Q: Which surface of RimI, the ribosomal protein S18 acetylase, does this 69-residue minibinder cover?
Target: MSITVTIEPLNNSYCEQIINLILPIQQIEFNVPVTLADQPDLLDIEANYLQGGGAFLGAKYGDELVGTIALINTGHQACALRKMFVKKEFRGKEHGIAQLLLDNLIQFCSANDITDIYLGTVSMLKAAHRFYEKNGFSKISADALPPYFPRMKADDVFYHFHI
Starting binder: MKMTKEDIEEFEEFKKNLKKYAGDEETFEKMLKGFLRTAEEIYEEHGGKITARELMDEVFEAMFDAFEH

Computed backbone of the complex, before any changes:
Amino acid sequence: MSITVTIEPLNNSYCEQIINLILPIQQIEFNVPVTLADQPDLLDIEANYLQGGGAFLGAKYGDELVGTIALINTGHQACALRKMFVKKEFRGKEHGIAQLLLDNLIQFCSANDITDIYLGTVSMLKAAHRFYEKNGFSKISADALPPYFPRMKADDVFYHFHI
Amino acid sequence: MKMTKEDIEEFEEFKKNLKKYAGDEETFEKMLKGFLRTAEEIYEEHGGKITARELMDEVFEAMFDAFEH
């Protein structure tokens, strides 16, 4: 039985679904001590992503949101990749949803004259490192980040992809 | 489930880094329990027919941005 998933740009009508996807993964699955108040961007994705020329993309199975990826347009033909999440039942190579989300983000970049994707992550997320490296991202030092990159406090590993 | 030497080393490094991120023993233990419970649930969903590498990759997929806010 195959799963049919589409990737779509999201707007504020999806904020509740986005929150209901992301927060349980953080708080219930992994017991990360994070609150919605720590992530006010999820309350207004139009203001925090879309109005600046970025995107918030969703993977949908029927009407259900099952995955996300987001892009902050930082100017200078560059962006920051954020908010990659996949619902537990949809994870893994069998479904390929993380790959599909990334592929669509890259397509968005190409269509919008964004040539450089940066991201930060943490050293413990080795599968994330392998995923991005498989997709052509190169590990860079923090000193190589553009000065306008919106750096997250916990991030200590950084990647760059030139389209 | 059977883990290679490399898988064990990677998991031990993950725990070390998770402890650093958590900043205290109570938070570390709660987060580790969450990781292990999630891994067990995925393993059972596959009927035990999943390698340790594949299992770790699936659990980490959900964690890509869980610690970035």
């Amino acid at each position: 039985m195959s799963i049919t998933v589409t990737i779509e740009p999201l707007n504020n009508s999806y904020c509740e679904q986005i929150i209901n996807l992301i927060l349980p993964i953080q708080q219930i699955e992994f017991n990360v001590p994070v609150t919605l108040a720590d992530q006010p961007d999820l309350l207004d994705i139009e203001a925090n992503y879309l109005q600046g020329g970025g995107a918030f993309l969703g993977a949908k199975y029927g009407d259900e949101l099952v995955g996300t990826i987001a892009l902050i347009n930082t100017g200078h033909q560059a962006c920051a990749l954020r908010k990659m999440f996949v619902k537990k039942e949809f994870r893994g190579k069998e479904h390929g949803i993380a790959q599909l989300l990334l592929d669509n983000l890259i397509q968005f970049c190409s269509a919008n004259d964004i040539t450089d994707i940066y991201l930060g992550t943490v050293s413990m997320l080795k599968a994330a490192h392998r995923f991005y490296e498989k997709n052509g991202f190169s590990k860079i030092s923090a000193d190589a980040l553009p000065p306008y990159f919106p750096r997250m406090k916990a991030d200590d590993v950084f990647y760059h992809f030139h389209i | 489930m059977k883990m290679t030497k490399e898988d064990i080393e990677e998991f031990e490094e993950f725990k070390k880094n998770l402890k650093k991120y958590a900043g205290d023993e109570e938070t570390f233990e709660k987060m580790l329990k969450g990781f292990l419970r999630t891994a067990e649930e995925i393993y059972e969903e596959h009927g035990g027919k999943i390698t340790a590498r594949e299992l770790m990759d699936e659990v980490f997929e959900a964690m890509f941005d869980a610690f970035e806010h």

A: It covers a greasy patch rimmed by positive charge. On the target, Phe30, Val32, Met84, Met124 and Phe131 offer nonpolar surface, while Lys83, Lys88, Arg91, Lys126 and Arg130 supply the charge. The binder's helix 1 lies over Met124, helix 2 follows the loop around Phe30, and helix 3 and the C-terminal tail run between Phe30 and Met84. Every structure and every binding result discussed here is a computer prediction; none comes from a laboratory measurement.

Q: Take the mutant Leu18→Phe with Gly34→Val. In the baseline, helix 1's Leu18 packs against the target's Met124, and helix 2's Gly34 lightly touches its Glu29, Phe30 and Asn31. What is your best estimate: does the pair strengthen, weaken or preserve binding?

A: It weakens binding severely, by this estimate. The model no longer places the binder with confidence, so there are no new contacts to read. Both mutations add bulk at the interface, which may be hard to accommodate, but nothing shows which one matters. The baseline stays as it was.

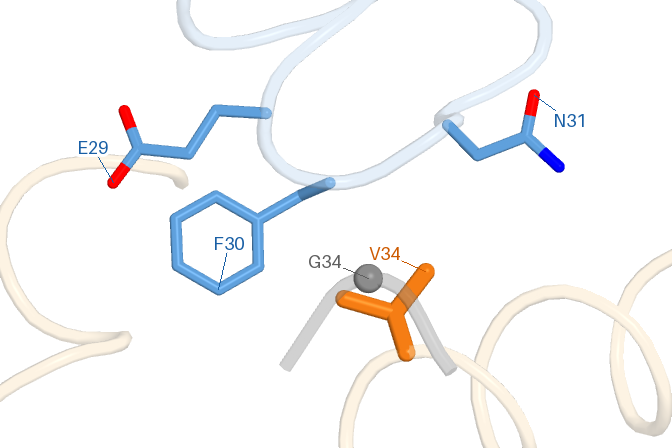
Gly34→Val beside the target's Glu29, Phe30 and Asn31, with the old side chain gray, the new one orange and target residues blue. In every panel, a dashed line is a polar contact in that particular model; the text goes by what most predictions agree on, which may be fewer bonds.

Q: Glu10→Thr and Phe14→His both fall on helix 1. Glu10 lies along the target's Lys126 and forms a salt bridge with Arg130; Phe14 packs on Met124. Would this mutant hurt how the binder sticks?

A: Yes, it's predicted to hurt. Thr10 has no lasting contact with the target, and His14 only grazes Met124. The likely reason is a double loss, of negative charge facing a basic patch and of nonpolar packing, though the two can't be separated. The baseline is kept.

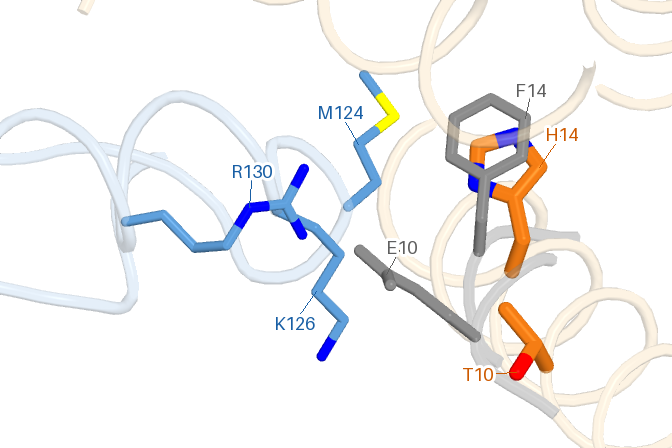
Glu10→Thr and Phe14→His near the target's Met124, Lys126 and Arg130.

Q: Next, Phe35→Tyr in helix 2 with His69→Ser at the C-terminus. Phe35 brushes the target's Glu29 and Phe30, while His69 packs on Val34 and Gln39. Judge this mutant: does binding drop?

A: No, it holds about steady in the predictions. Tyr35 still skims Phe30, and Ser69 rests on the target's Val34 and Asp38. Phe35 had little contact to lose, which may be why the pair is tolerated. With no gain, the baseline doesn't change.

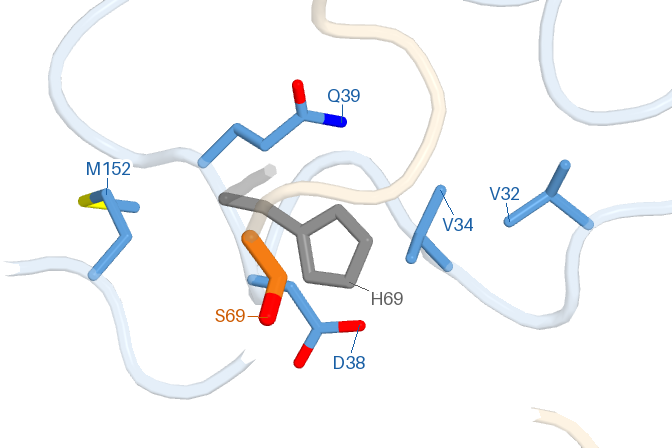
His69→Ser near the target's Val32, Val34, Asp38, Gln39 and Met152.

Q: Phe60→Tyr is a single mutation in helix 3. Phe60 sits loosely by the target's Met124, Leu125, Lys126 and Ala127. Is predicted binding worse or better?

A: Neither; it comes out about the same. Tyr60 now packs on Lys126, but elsewhere the binder's Asp65 loses its packing on the target's Phe85. The new contact may simply be offset by such changes. Phe60 stays in the baseline.

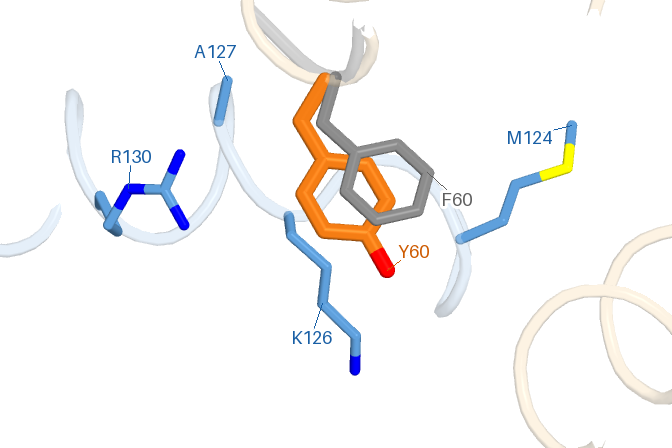
Phe60→Tyr near the target's Met124, Lys126, Ala127 and Arg130, with the old binder laid onto the new pose.

Q: Also in helix 3, Asp65's side chain hydrogen-bonds to the backbone of the target's Lys83, and the residue packs on Lys83 and Phe85. Is the binder improved by Asp65→Glu?

A: It appears not; predicted binding is about the same. The whole pose shifts, and Glu65 now packs on the target's Val86 and Arg91, with a backbone-to-backbone hydrogen bond to Val86. The contacts don't explain why this new arrangement brings no gain. Asp65 remains.

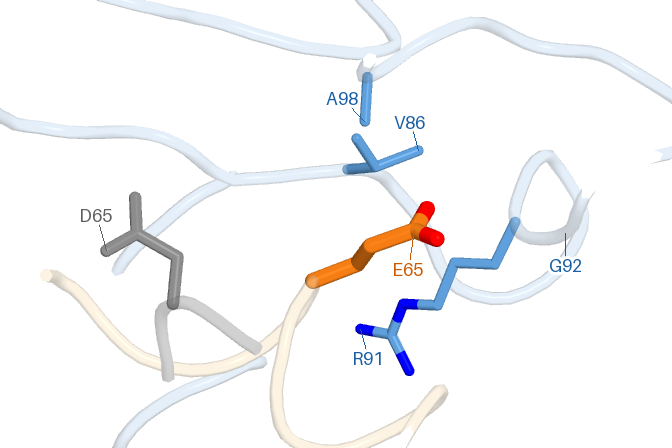
Asp65→Glu near the target's Val86, Arg91, Gly92 and Ala98, with the old binder laid onto the new pose.

Q: At the same position, starting again from Asp65 and its contacts with Lys83 and Phe85, does Asp65→Tyr represent an improvement?

A: Yes, a predicted improvement. The pose shifts again and Tyr65 packs on the target's Val86 and Arg91, much as Glu65 does. An uncharged aromatic ring probably offers more packing surface there than either acid. The gain comes even though the binder's Asp57 loses its salt bridge with Arg130. Tyr65 joins the baseline.

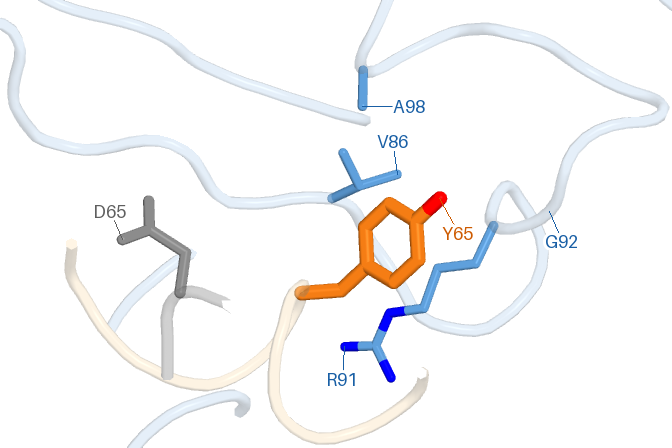
Asp65→Tyr near the target's Val86, Arg91, Gly92 and Ala98, with the old binder laid onto the new pose.

Q: Next to it, Ala66 packs on the target's Phe30. What is your best estimate for Ala66→Gln: stronger, weaker or preserved binding?

A: Weaker, by this estimate. Gln66 actually touches more, packing on the target's Ile25, Glu29 and Phe30 and hydrogen-bonding to Glu29. Yet the binder's Met63 loses Met124 and its Phe64 loses Ala98. A longer, polar side chain probably suits this nonpolar spot poorly. Ala66 stays.

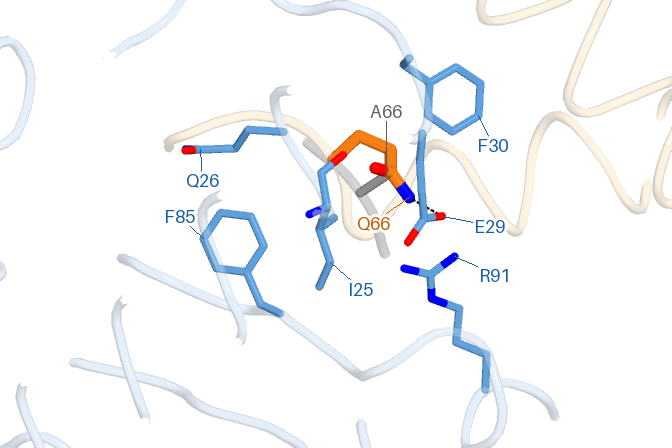
Ala66→Gln near the target's Ile25, Gln26, Glu29, Phe30, Phe85 and Arg91.

Q: A triple mutant combines Glu10→Val, Phe35→His and Ala66→His. In the current baseline Glu10 has no steady contact, Phe35 barely meets the target's Phe30, and Ala66 packs on that same Phe30. Would it hurt binding?

A: Yes, it's predicted to hurt badly. The model can't settle on a reliable placement, so the contacts offer no explanation. A bulkier, polar His66 against Phe30 is one plausible contributor, but the three mutations can't be told apart. None is carried forward.

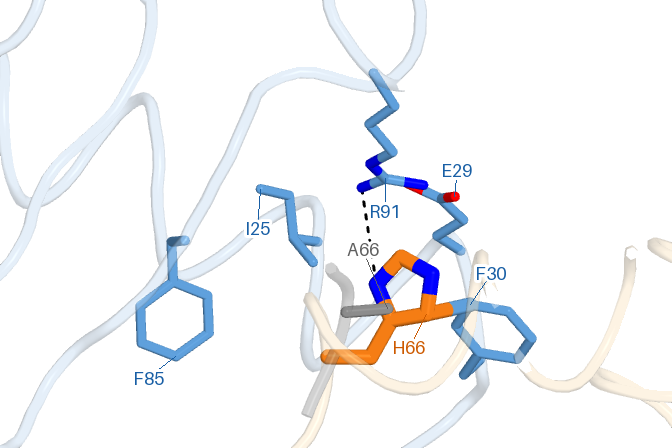
Ala66→His near the target's Ile25, Glu29, Phe30, Phe85 and Arg91.

Q: Two acids change next: Glu41→Ala in helix 2 and Glu68→Lys in the tail. Glu41 forms a salt bridge with the target's Lys88; Glu68 forms one with Lys83 and also packs on Lys83, Phe85 and Met152. Does binding drop?

A: Yes, it drops in the predictions. Ala41 makes no steady contact, and Lys68 moves over to the target's Met84 and Tyr132. Both salt bridges to target lysines are gone, a likely cost, though the share of each is unknown. The baseline keeps both acids.

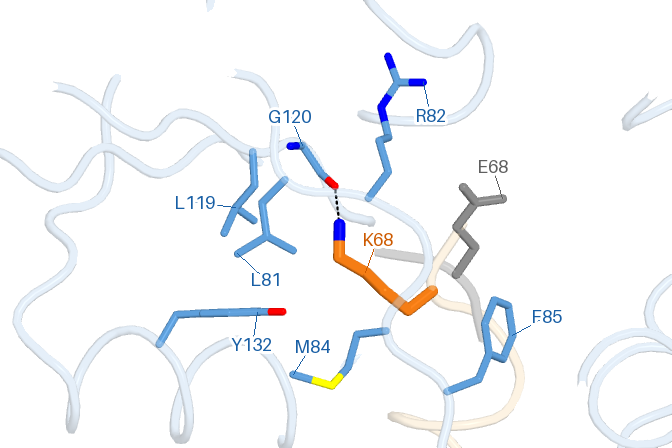
Glu68→Lys near the target's Leu81, Arg82, Met84, Phe85, Leu119, Gly120 and Tyr132.

Q: Asn17→Asp in helix 1 comes with Ala62→Gln in helix 3. Asn17 packs on the target's Ser123 and Met124, and Ala62 on Phe30. Is predicted binding worse or better?

A: Better. Asp17 keeps the same two neighbors, while Gln62 stays on Phe30 and adds a hydrogen bond to the target's Arg91. That polar contact may account for some of the gain, but the pair was modelled together. Asp17 and Gln62 both enter the baseline.

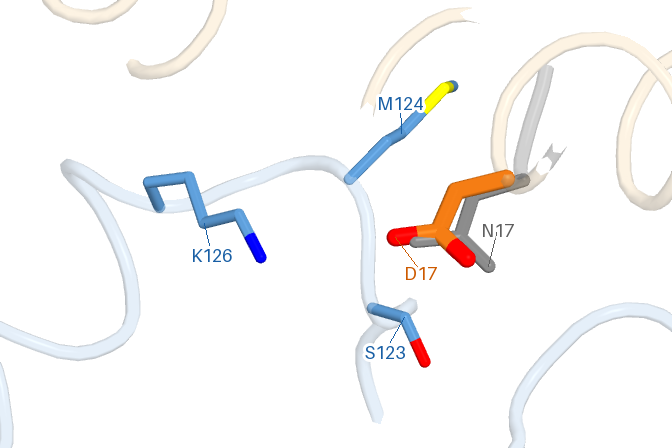
Asn17→Asp near the target's Ser123, Met124 and Lys126.

Q: Another triple: Gly34→Ala and Thr38→Val in helix 2, with Phe60→Asn in helix 3. Gly34 lightly touches the target's Glu29, Phe30 and Asn31, Thr38 packs on Phe30, and Phe60 packs on Lys126. Is the binder improved?

A: It appears so, by prediction. Ala34 packs on the target's Phe30 and Asn31, and Val38 stays on Phe30. Asn60's side chain hydrogen-bonds to the backbone of Met124, Lys126 and Ala127. A small polar group meeting exposed backbone probably helps, but no single mutation can claim the gain. All three join the baseline.

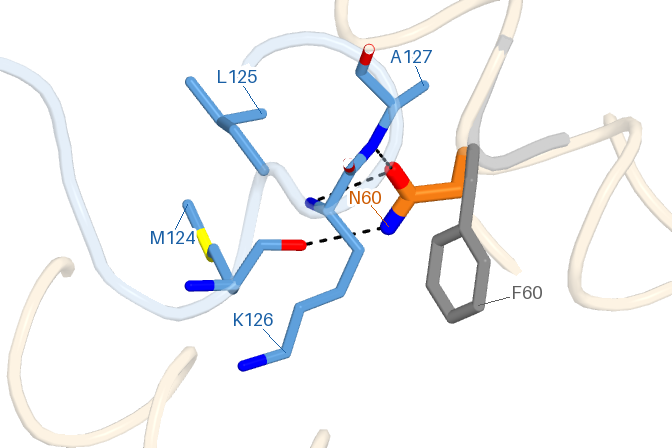
Phe60→Asn near the target's Met124, Leu125, Lys126 and Ala127.

Q: Now Val38→Ala, Val59→Thr and His69→Arg. Val38 and Val59 both pack on the target's Phe30; His69 now packs on Met84, Thr121 and Tyr132 and hydrogen-bonds to Tyr132. Does this mutant represent an improvement?

A: No; predicted binding is about the same. Ala38 still packs on Phe30, Thr59 only skims it, and Arg69 swings to the target's Val34. The binder's Asp57 regains a salt bridge with Arg130, which may offset some of what is lost. The baseline stands.

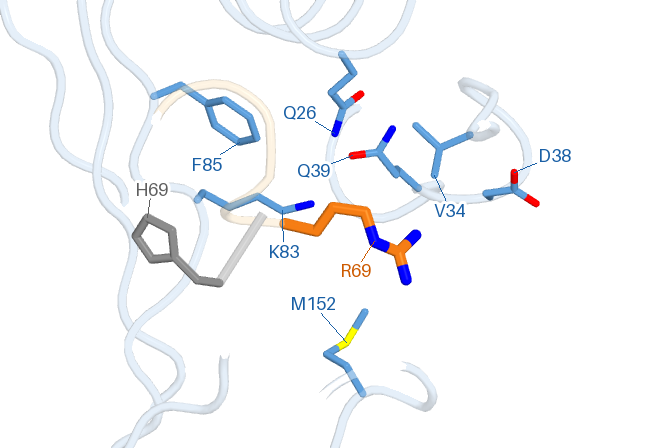
His69→Arg near the target's Gln26, Val34, Asp38, Gln39, Lys83, Phe85 and Met152, with the old binder laid onto the new pose.

Q: Phe14→Leu is paired with Phe67→Gln. Phe14 packs on the target's Met124, and Phe67, in the tail, packs on Phe30, Val32, Met124 and Leu125. Does the pair strengthen, weaken or preserve binding?

A: It weakens binding greatly, by this estimate. Leu14 has no steady contact, and Gln67 only skims the target's Met84, Phe85 and Leu125. Two aromatic side chains leave a nonpolar surface, which probably explains much of the loss, though not how it divides. Both Phe residues stay.

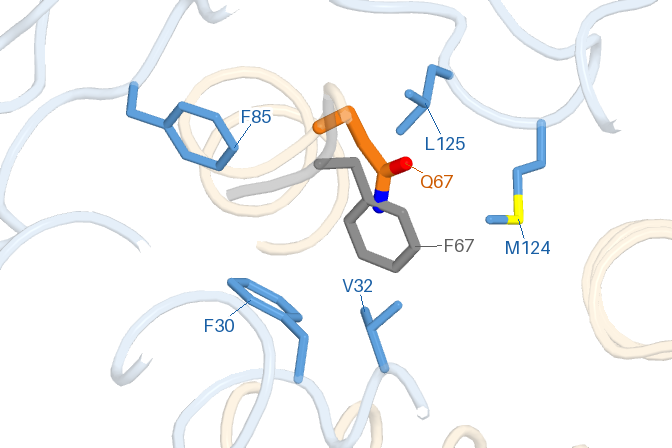
Phe67→Gln near the target's Phe30, Val32, Phe85, Met124 and Leu125.

Q: Phe67→Asp tests that tail position alone, against the same packing on Phe30, Val32, Met124 and Leu125. Would it hurt?

A: Yes, it's predicted to hurt. Asp67 hydrogen-bonds to the target's Thr121 and packs on Leu125, but contact with Phe30, Val32 and Met124 disappears. One polar contact probably can't repay that lost nonpolar packing. Phe67 is retained.

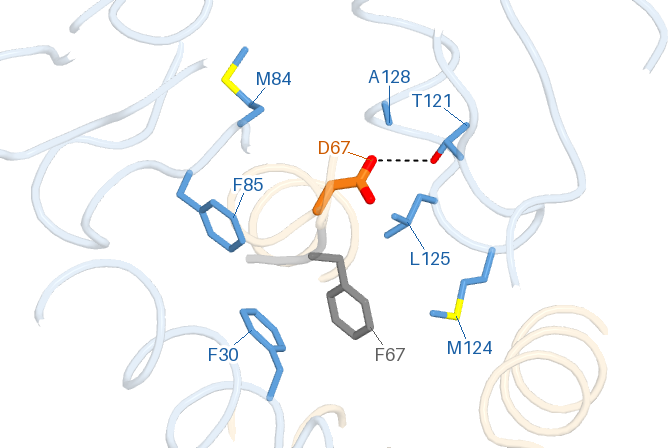
Phe67→Asp near the target's Phe30, Met84, Phe85, Thr121, Met124, Leu125 and Ala128.

Q: Judge His69→Gln on its own. His69 packs on the target's Met84, Thr121 and Tyr132, with a hydrogen bond to Tyr132. Does binding drop?

A: No, it holds about steady in the predictions. Gln69 still packs on Met84 and Tyr132 but loses the hydrogen bond. The packing that remains may be enough to hold binding level. His69 stays in the baseline.

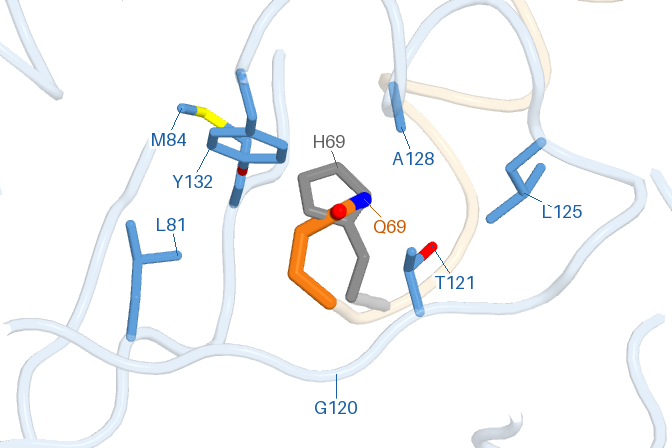
His69→Gln near the target's Leu81, Met84, Gly120, Thr121, Leu125, Ala128 and Tyr132.

Q: Asp17→Asn and Gln62→Ala go together. Asp17 packs on the target's Met124; Gln62 packs on Phe30 and hydrogen-bonds to Arg91. Is predicted binding worse or better?

A: Worse. Asn17 gains a hydrogen bond to the target's Ser123, while Ala62 keeps Phe30 but loses Arg91. That lost polar contact is a likely factor, although Asn17 could also contribute. Neither mutation is kept.

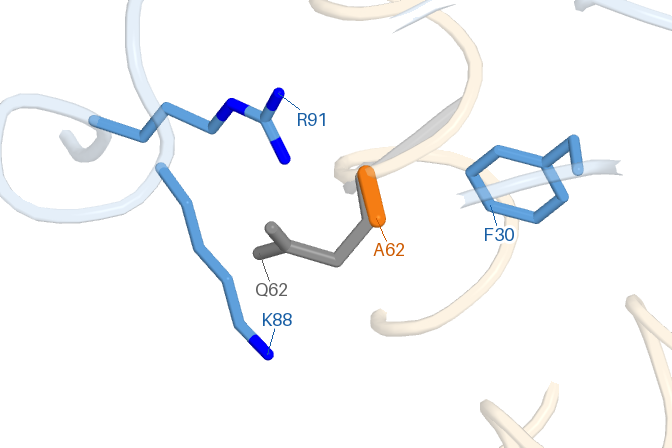
Gln62→Ala near the target's Phe30, Lys88 and Arg91.

Q: Asn60→Phe is joined to Gln62→Ala. Asn60's side chain hydrogen-bonds to the backbone of the target's Met124, Lys126 and Ala127, and Gln62 makes the contacts just described. Is the binder improved?

A: It appears not; binding worsens in the predictions. Phe60 barely reaches Met124 and Ala127, and Ala62 again keeps only Phe30. Hydrogen bonds vanish at both positions, a probable cause that can't be split between them. The baseline is unchanged.

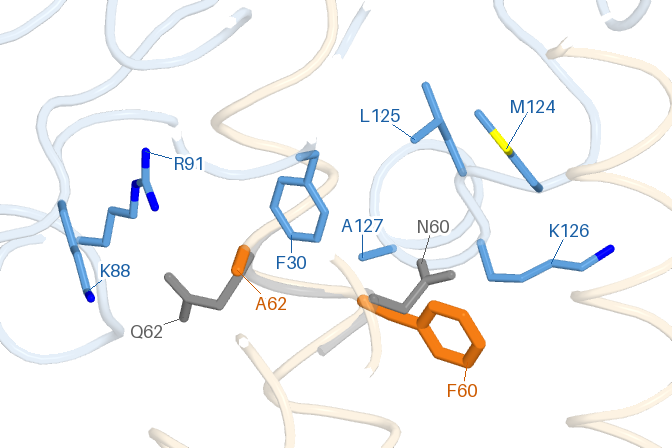
Asn60→Phe and Gln62→Ala near the target's Phe30, Lys88, Arg91, Met124, Leu125, Lys126 and Ala127.

Q: Which design is the overall best, and how does it compare with the start?

A: It is the baseline carrying Asn17→Asp, Gly34→Ala, Thr38→Val, Phe60→Asn, Ala62→Gln and Asp65→Tyr. It is predicted to bind far better than the start, with a confidently modelled interface; whether it truly binds is unknown.
Best design: MKMTKEDIEEFEEFKKDLKKYAGDEETFEKMLKAFLRVAEEIYEEHGGKITARELMDEVNEQMFYAFEH

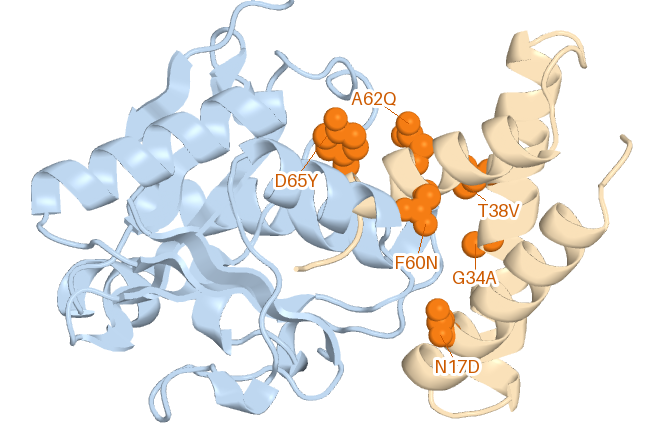
The whole final complex, with the target pale blue, the binder pale orange and the side chains that differ from the start shown as orange spheres.

Q: So what does this target want from a binder?

A: The predictions favor nonpolar packing at the center. Phe67 covers the target's Phe30, Val32, Met124 and Leu125, and replacing it with Asp alone costs binding. Phe14 over Met124 also looks worth keeping, though it was only changed alongside other residues. Position 65 favors Tyr over Asp or Glu, against Val86 and Arg91. Position 66 favors small Ala beside Phe30; Gln alone is worse there.

Around that center, polar groups seem to pay where they have a partner: Gln62 with Arg91, and Asn60 with the backbone from Met124 to Ala127. Glu41 and Glu68 suit Lys88 and Lys83. The support for all four comes from combined mutations, so it is less certain. Position 69 is forgiving: Gln alone changes little, as do Ser and Arg in combinations.

What to avoid, by these predictions, is a polar side chain in place of Phe67, a longer polar one at Ala66, and probably the loss of acids that face the target's lysines. A new hydrogen bond is no guarantee of a gain: Gln66 and Asp67 each form one and still come out worse.